# Side-chain substitutions in a nanobody against a Streptomyces YCII-related protein

A surface that mixes exposed hydrocarbon with charged and amide side chains sets a binder a chemical problem: it must cover the greasy parts while compensating any polar group it takes away from water. This site on a YCII-related domain-containing protein from Streptomyces is such a surface, spread over helices, strands and loops.

Target sequence: MKYLVMIQGTQADYEAMRGEASANAPAWSEKDLQAMFAFMGAVNNDLSESGELVDGNGLAEPAQTRFVGAGKDGRPVITDGPYSETKELLAGYWVLDCESLDRVTEIAARVALCPVPEGTPDYPVIIRPILDSGGDV

Starting nanobody (VHH) sequence: EVQLVESGGGLVKPGGSLRLSCAASGFTGSIFMDFWFRQAPGKEREFVSAISDGGSTLYADSVKGRFTISRDNAKNSLYLQMNSLRAEDTAVYYCVTAIQDGVDFSMYWGQGTLVTVSS

Structures and outcomes here are computed, not measured, with each effect drawn from a comparison of predicted interfaces. Residues are numbered sequentially along each chain, without an antibody scheme. Each variant makes one substitution in the running best nanobody and is judged against it.

## Lysine in place of Ser52

What does a long, positively charged side chain do at this CDR2 position? The predicted effect is negative. Ser52 lies against the target's Arg18 and hydrogen-bonds to its Glu61, whereas the lysine variant cannot be placed reliably. Lysine could in principle pair with the glutamate, but its length and the nearby arginine probably count against it.

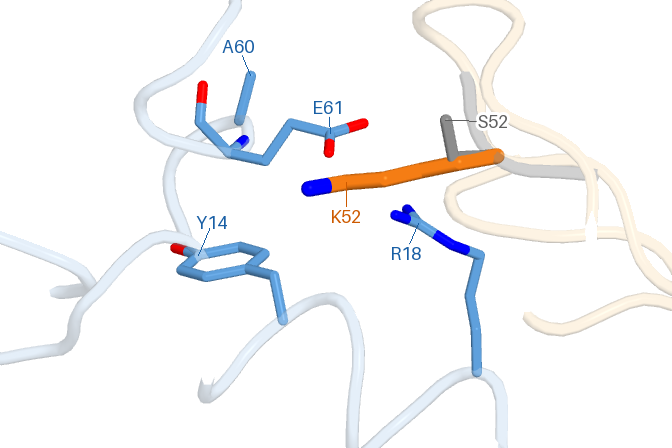
Lysine (orange) in place of Ser52 (gray), overlaid on the earlier pose, with target Tyr14, Arg18, Ala60 and Glu61 in blue. The close-ups each come from a single predicted structure, whose polar contacts are dashed; the description keeps to bonds found in a majority of the models.

## Histidine in place of Gly54

How does CDR2 respond to a ring where it had no side chain? This substitution has a negative predicted effect. Gly54 only grazes target Glu61 and Gln64, and with histidine no dependable complex emerges. The loop may need glycine's small size or its unusual backbone freedom.

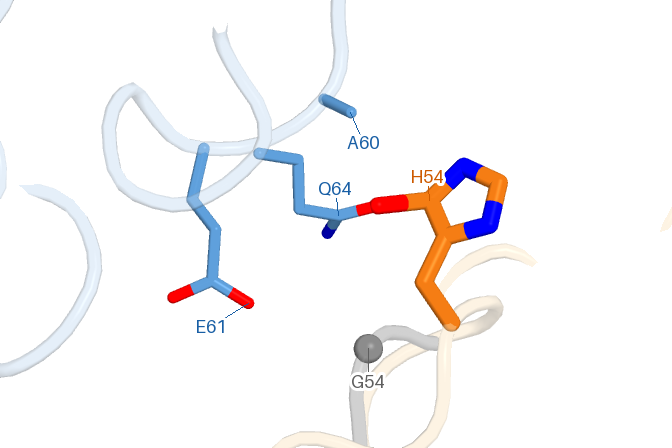
Histidine in place of Gly54, beside target Ala60, Glu61 and Gln64.

## Asparagine in place of Phe32

What follows when a CDR1 aromatic ring becomes a small amide? The effect is predicted to be negative. Phe32 rests against the target's helical Phe37, while the variant's position on the target is uncertain. Asparagine is presumably a poor cover for that nonpolar ring.

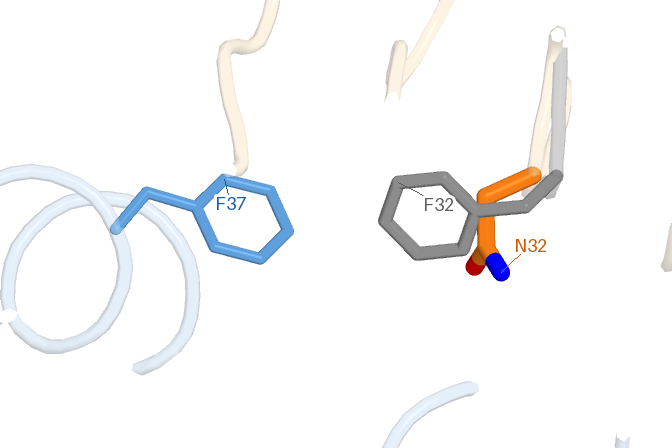
Asparagine in place of Phe32, overlaid on the earlier pose, with target Phe37.

## Serine in place of Leu58

How does a small hydroxyl compare with a branched hydrocarbon in CDR2? The predicted effect is strongly positive, and this variant becomes the running best. Leucine lies across target Arg18, Gly19 and Glu20. Serine still touches Arg18 and Glu20 and adds a hydrogen bond to the Arg18 backbone.

Nearby, the binder's Phe47 now meets target Arg18 and Gly19, and the backbone of its Tyr59 hydrogen-bonds to target Glu20. The smaller residue seems to let this target loop settle closer to the nanobody.

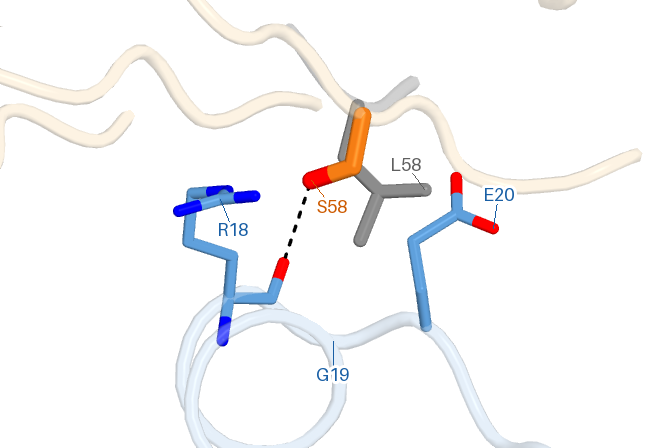
Serine in place of Leu58, with target Arg18, Gly19 and Glu20.

## Tryptophan in place of Asp104

What happens when a CDR3 acid gives way to a large aromatic group? The predicted effect is positive, so Trp104 joins Ser58 in the running best. Aspartate hardly reaches target Asn44 and Asn45. Tryptophan spreads over Asn44, Ser48 and Leu53 and hydrogen-bonds to Asn45, although the binder's Val103 gives up its own contact with Leu53. An indole offers a broad face and a hydrogen-bond donor, which plausibly suits this partly polar patch.

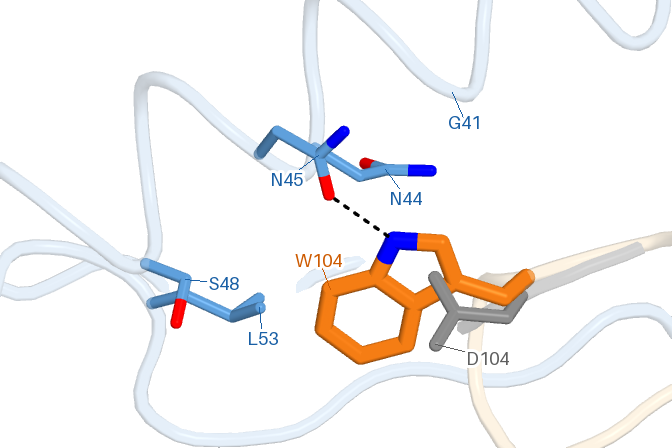
Tryptophan in place of Asp104, near target Asn44, Asn45, Ser48 and Leu53.

## Tryptophan in place of Ser58

What does the same indole do in CDR2? Here the predicted effect is strongly negative. Serine fits against target Arg18 and Glu20 and bonds to the arginine's backbone, but the tryptophan variant finds no convincing placement. Since leucine also ranks below serine, space is probably limited here.

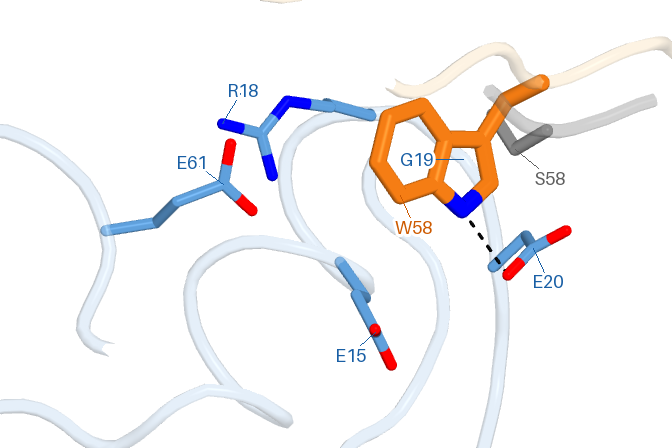
Tryptophan in place of Ser58, with target Arg18, Gly19 and Glu20.

## Asparagine in place of Met107

How does a shorter, polar residue fare at this CDR3 position? Its predicted effect is negative. Both side chains touch target Phe37, but the binder's Trp104 loses target Asn45 and Ser48, and its Ser56 loses a hydrogen bond to Glu61. Gains elsewhere, including a salt bridge from binder Glu44 to target Lys31, apparently do not compensate. Methionine's flexible, nonpolar chain may help seat CDR3.

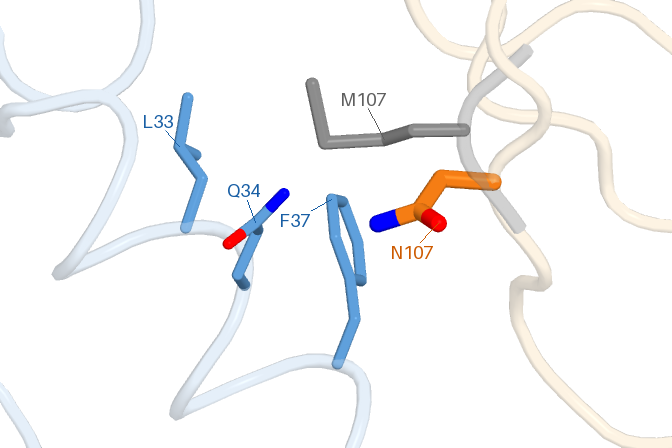
Asparagine in place of Met107, beside target Leu33, Gln34 and Phe37.

## Asparagine in place of Gly102

Does adding an amide to this CDR3 glycine matter? The predicted effect is neutral, and glycine stays. Gly102 skims the target strand from Gly56 to Gly58, and asparagine only brushes Gly56. Binder Met33 loses contact with target Met17, at no evident cost. Neither residue at position 102 appears to carry much of the interface.

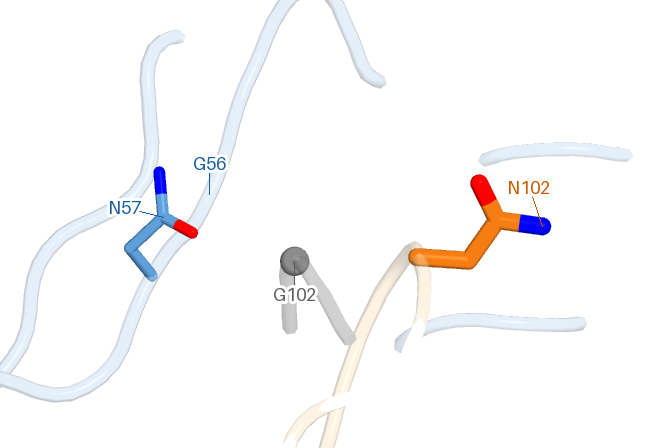
Asparagine in place of Gly102, with target Gly56 and Asn57.

## Glutamine in place of Trp104

What comes of exchanging the CDR3 indole for an amide? The exchange has a negative predicted effect. Glutamine keeps the hydrogen bond to target Asn45 but no longer covers Asn44, Ser48 or Leu53. Other contacts shift, with binder Val103 regaining Leu53 and Gln100 moving from target Gly58 to Asn57. This suggests that tryptophan's advantage lies in its broad surface, beyond the hydrogen bond alone.

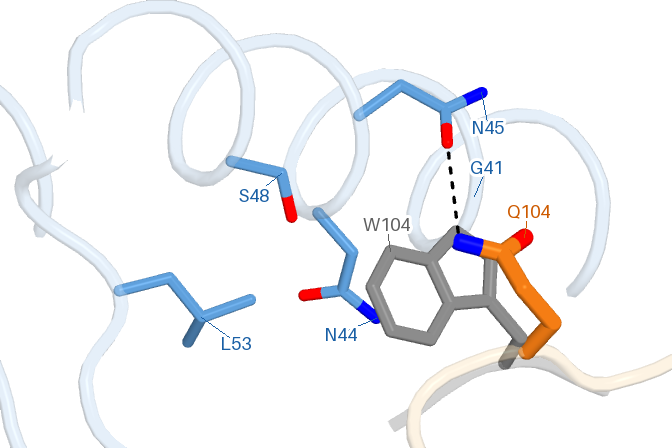
Glutamine in place of Trp104, near target Asn44, Asn45, Ser48 and Leu53.

## Glutamate in place of Ala50

What if this CDR2 methyl group becomes an acidic side chain? The predicted effect is negative, and by a wide margin. Ala50 sits against target Arg18, so a salt bridge might seem possible, yet the variant yields no trustworthy arrangement. Glutamate may be too long for the space, or may have to shed water without reaching a good pairing geometry.

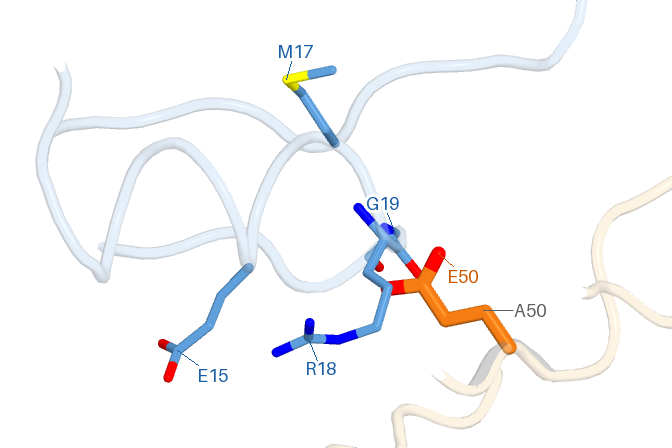
Glutamate in place of Ala50, overlaid on the earlier pose, with target Glu15, Met17, Arg18 and Gly19.

## Tryptophan in place of Ser52

How does uncharged bulk fare at this CDR2 position? A strongly negative effect is predicted. Tryptophan keeps contact with target Arg18 and reaches Tyr14, but serine's hydrogen bond to Glu61 disappears, as does the contact between binder Met33 and target Met17. Taken with the lysine variant, this points to a need for a small polar residue.

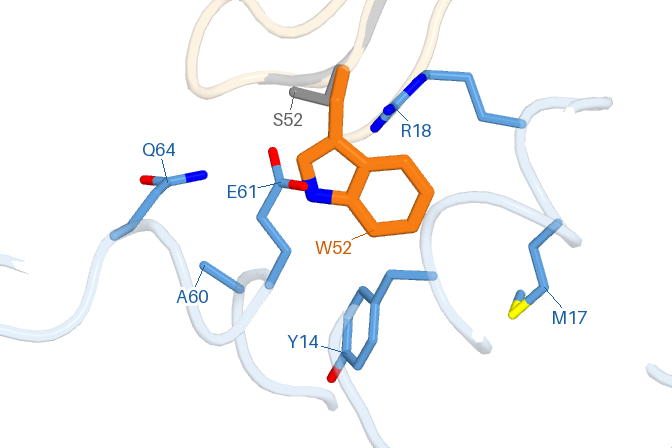
Tryptophan in place of Ser52, among target Tyr14, Met17, Arg18 and Glu61.

## Lysine in place of Phe32

What does a positive charge do at this CDR1 position? Its predicted effect is large and negative. In the running best, Phe32 leans on target Met17, whereas the lysine variant has no well-defined position on the target. Both polar replacements rank below phenylalanine, so hydrophobic contact is probably what matters here.

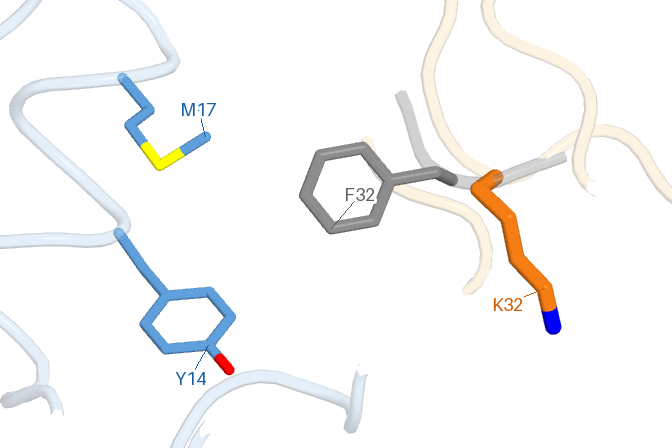
Lysine in place of Phe32, with target Tyr14 and Met17.

## Isoleucine in place of Val103

Does one more carbon in CDR3 make a difference? The predicted effect is essentially neutral, so valine remains. Both residues contact target Asn44 and Gly56 and hydrogen-bond to Asn44 through their own backbone. Isoleucine also reaches Leu53, Asn57 and Trp94, while binder Ser58 loses its packing against Arg18. A longer list of contacts need not mean a better interface.

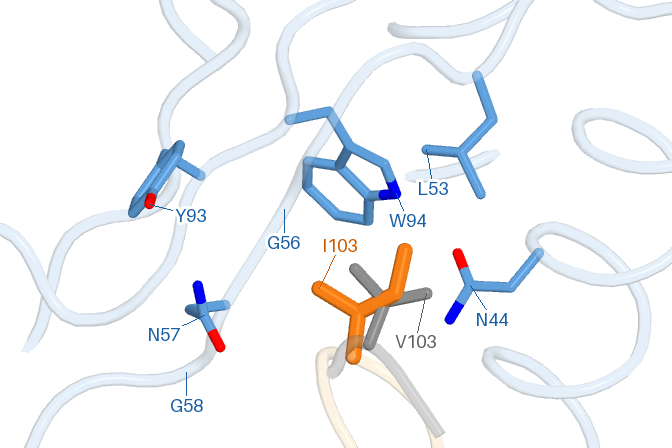
Isoleucine in place of Val103, among target Asn44, Leu53, Gly56, Asn57 and Trp94.

## Leucine in place of Phe105

How does a branched aliphatic chain compare with a flat ring in CDR3? The predicted effect is positive, and Leu105 enters the running best. Phenylalanine touches only target Phe37, whereas leucine meets both Met36 and Phe37, perhaps because its shape follows the helix more closely.

Elsewhere, binder Val103 regains target Leu53, and Asp53 hydrogen-bonds to Gln64 while approaching the like-charged Glu61. Binder Gln100 loses its bond to the Gly58 backbone, so the gain may reflect several adjustments together.

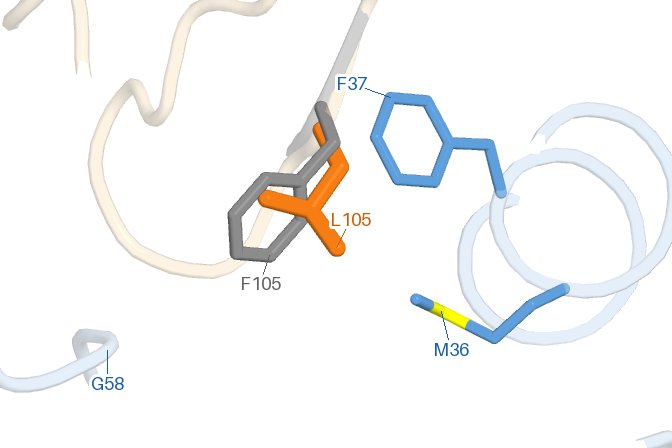
Leucine in place of Phe105, beside target Met36, Phe37 and Gly58.

## Proline in place of Trp104

What happens when this CDR3 side chain closes onto its own backbone? The predicted effect is strongly negative. Tryptophan's contacts with target Asn44, Asn45, Ser48 and Leu53 shrink to a glancing touch on Asn44. The neighbouring binder residue Val103 also loses its backbone hydrogen bond to Asn44, suggesting that proline distorts the loop as well as removing surface.

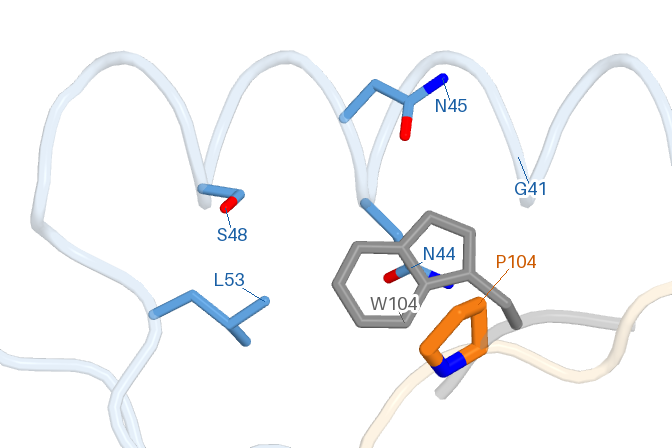
Proline in place of Trp104, near target Asn44, Asn45, Ser48 and Leu53.

## Histidine in place of Gln100

How does an imidazole compare with an amide in CDR3? The prediction shows a negative effect. Glutamine lies against target Gly58, while histidine makes no lasting contact. Binder Asp53 and Val103 also lose their respective partners, Gln64 and Leu53. Glutamine's flexible reach may suit this strand better than a rigid ring.

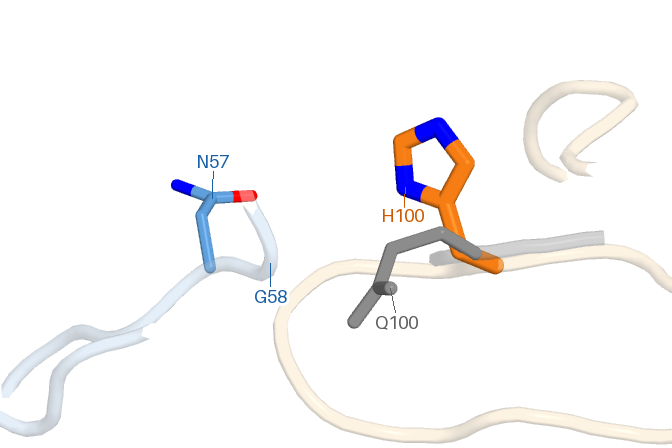
Histidine in place of Gln100, with target Asn57 and Gly58.

## Glutamine in place of Asp53

What does removing a negative charge from CDR2 do? The predicted effect is neutral, and aspartate is retained. Glutamine keeps the hydrogen bond to target Gln64 and removes the like-charge pairing with Glu61, while binder contacts around target Arg18 rearrange. The repulsion may be mild, or the rearrangement may offset its removal; the contacts do not settle which.

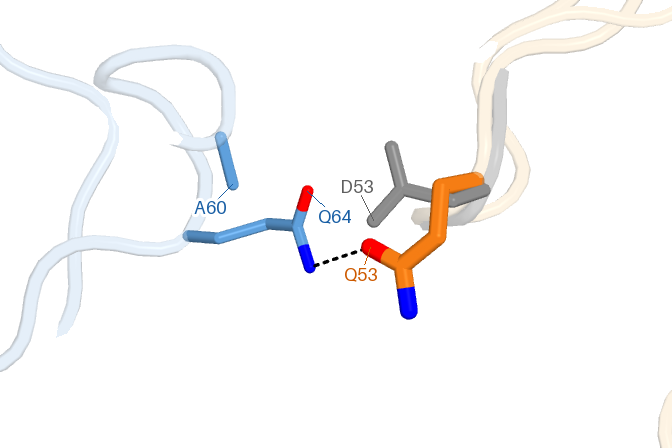
Glutamine in place of Asp53, beside target Ala60 and Gln64.

## Tryptophan in place of Phe35

What does a larger aromatic group do in CDR1? No appreciable effect is predicted, leaving the running best as it is. Both rings meet target Leu33, and tryptophan adds a hydrogen bond to the Met17 backbone. However, binder Phe32 shifts from target Phe37 to Tyr14 and Met17, and binder Met33 and Ser52 lose some packing. The gains and losses appear to cancel.

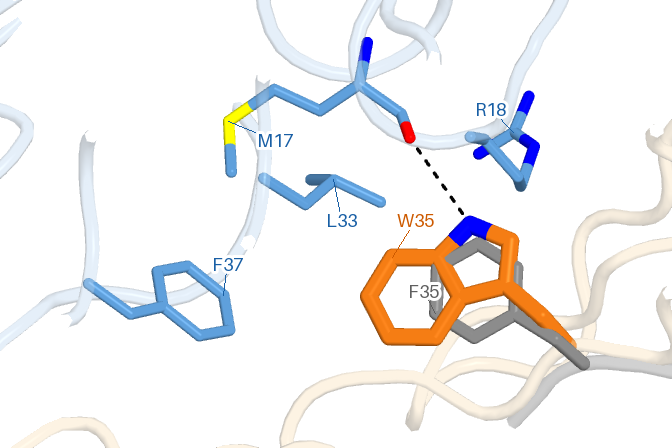
Tryptophan in place of Phe35, among target Met17, Arg18, Leu33 and Phe37.

## The resulting design

The overall best carries serine in place of Leu58, tryptophan in place of Asp104 and leucine in place of Phe105. It ranks far above the start, and its interface is predicted with confidence.

Final sequence: EVQLVESGGGLVKPGGSLRLSCAASGFTGSIFMDFWFRQAPGKEREFVSAISDGGSTSYADSVKGRFTISRDNAKNSLYLQMNSLRAEDTAVYYCVTAIQDGVWLSMYWGQGTLVTVSS

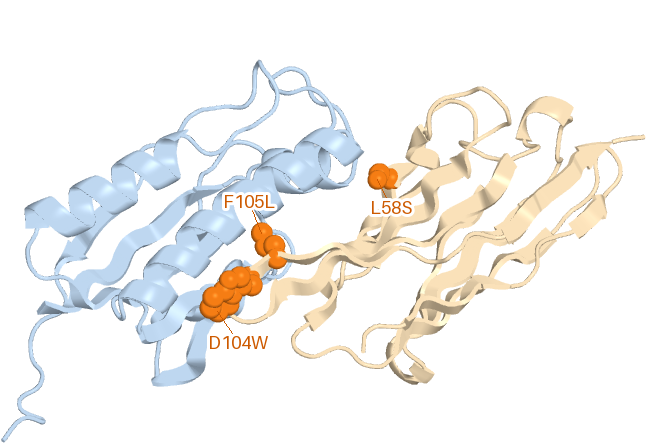
The whole final complex, with the target pale blue, the binder pale orange and the side chains that differ from the start as orange spheres.

## What this target wants from a binder

The predictions favor hydrophobic cover for target Leu33, Met36 and Phe37, supplied by binder Phe32, Phe35, Ala98, Leu105 and Met107. They also favor a broad aromatic side chain at binder position 104, spanning target Asn44, Ser48 and Leu53, with Val103 bonding to Asn44 through its backbone and Gln100 reaching Gly58. The binder's framework residues Phe37, Arg45 and Trp109 meet target Glu30, though no variant tests them.

Around target Arg18 and Glu61, the preference is for small CDR2 residues: alanine at 50, glycine at 54 and hydrogen-bonding serines at 52 and 58. The predictions argue against bulky or long charged side chains there, polar replacements at 32 and 107, and proline at 104. Binder positions 35, 53, 102 and 103 accept the substitutions tried, but gain nothing clear from them.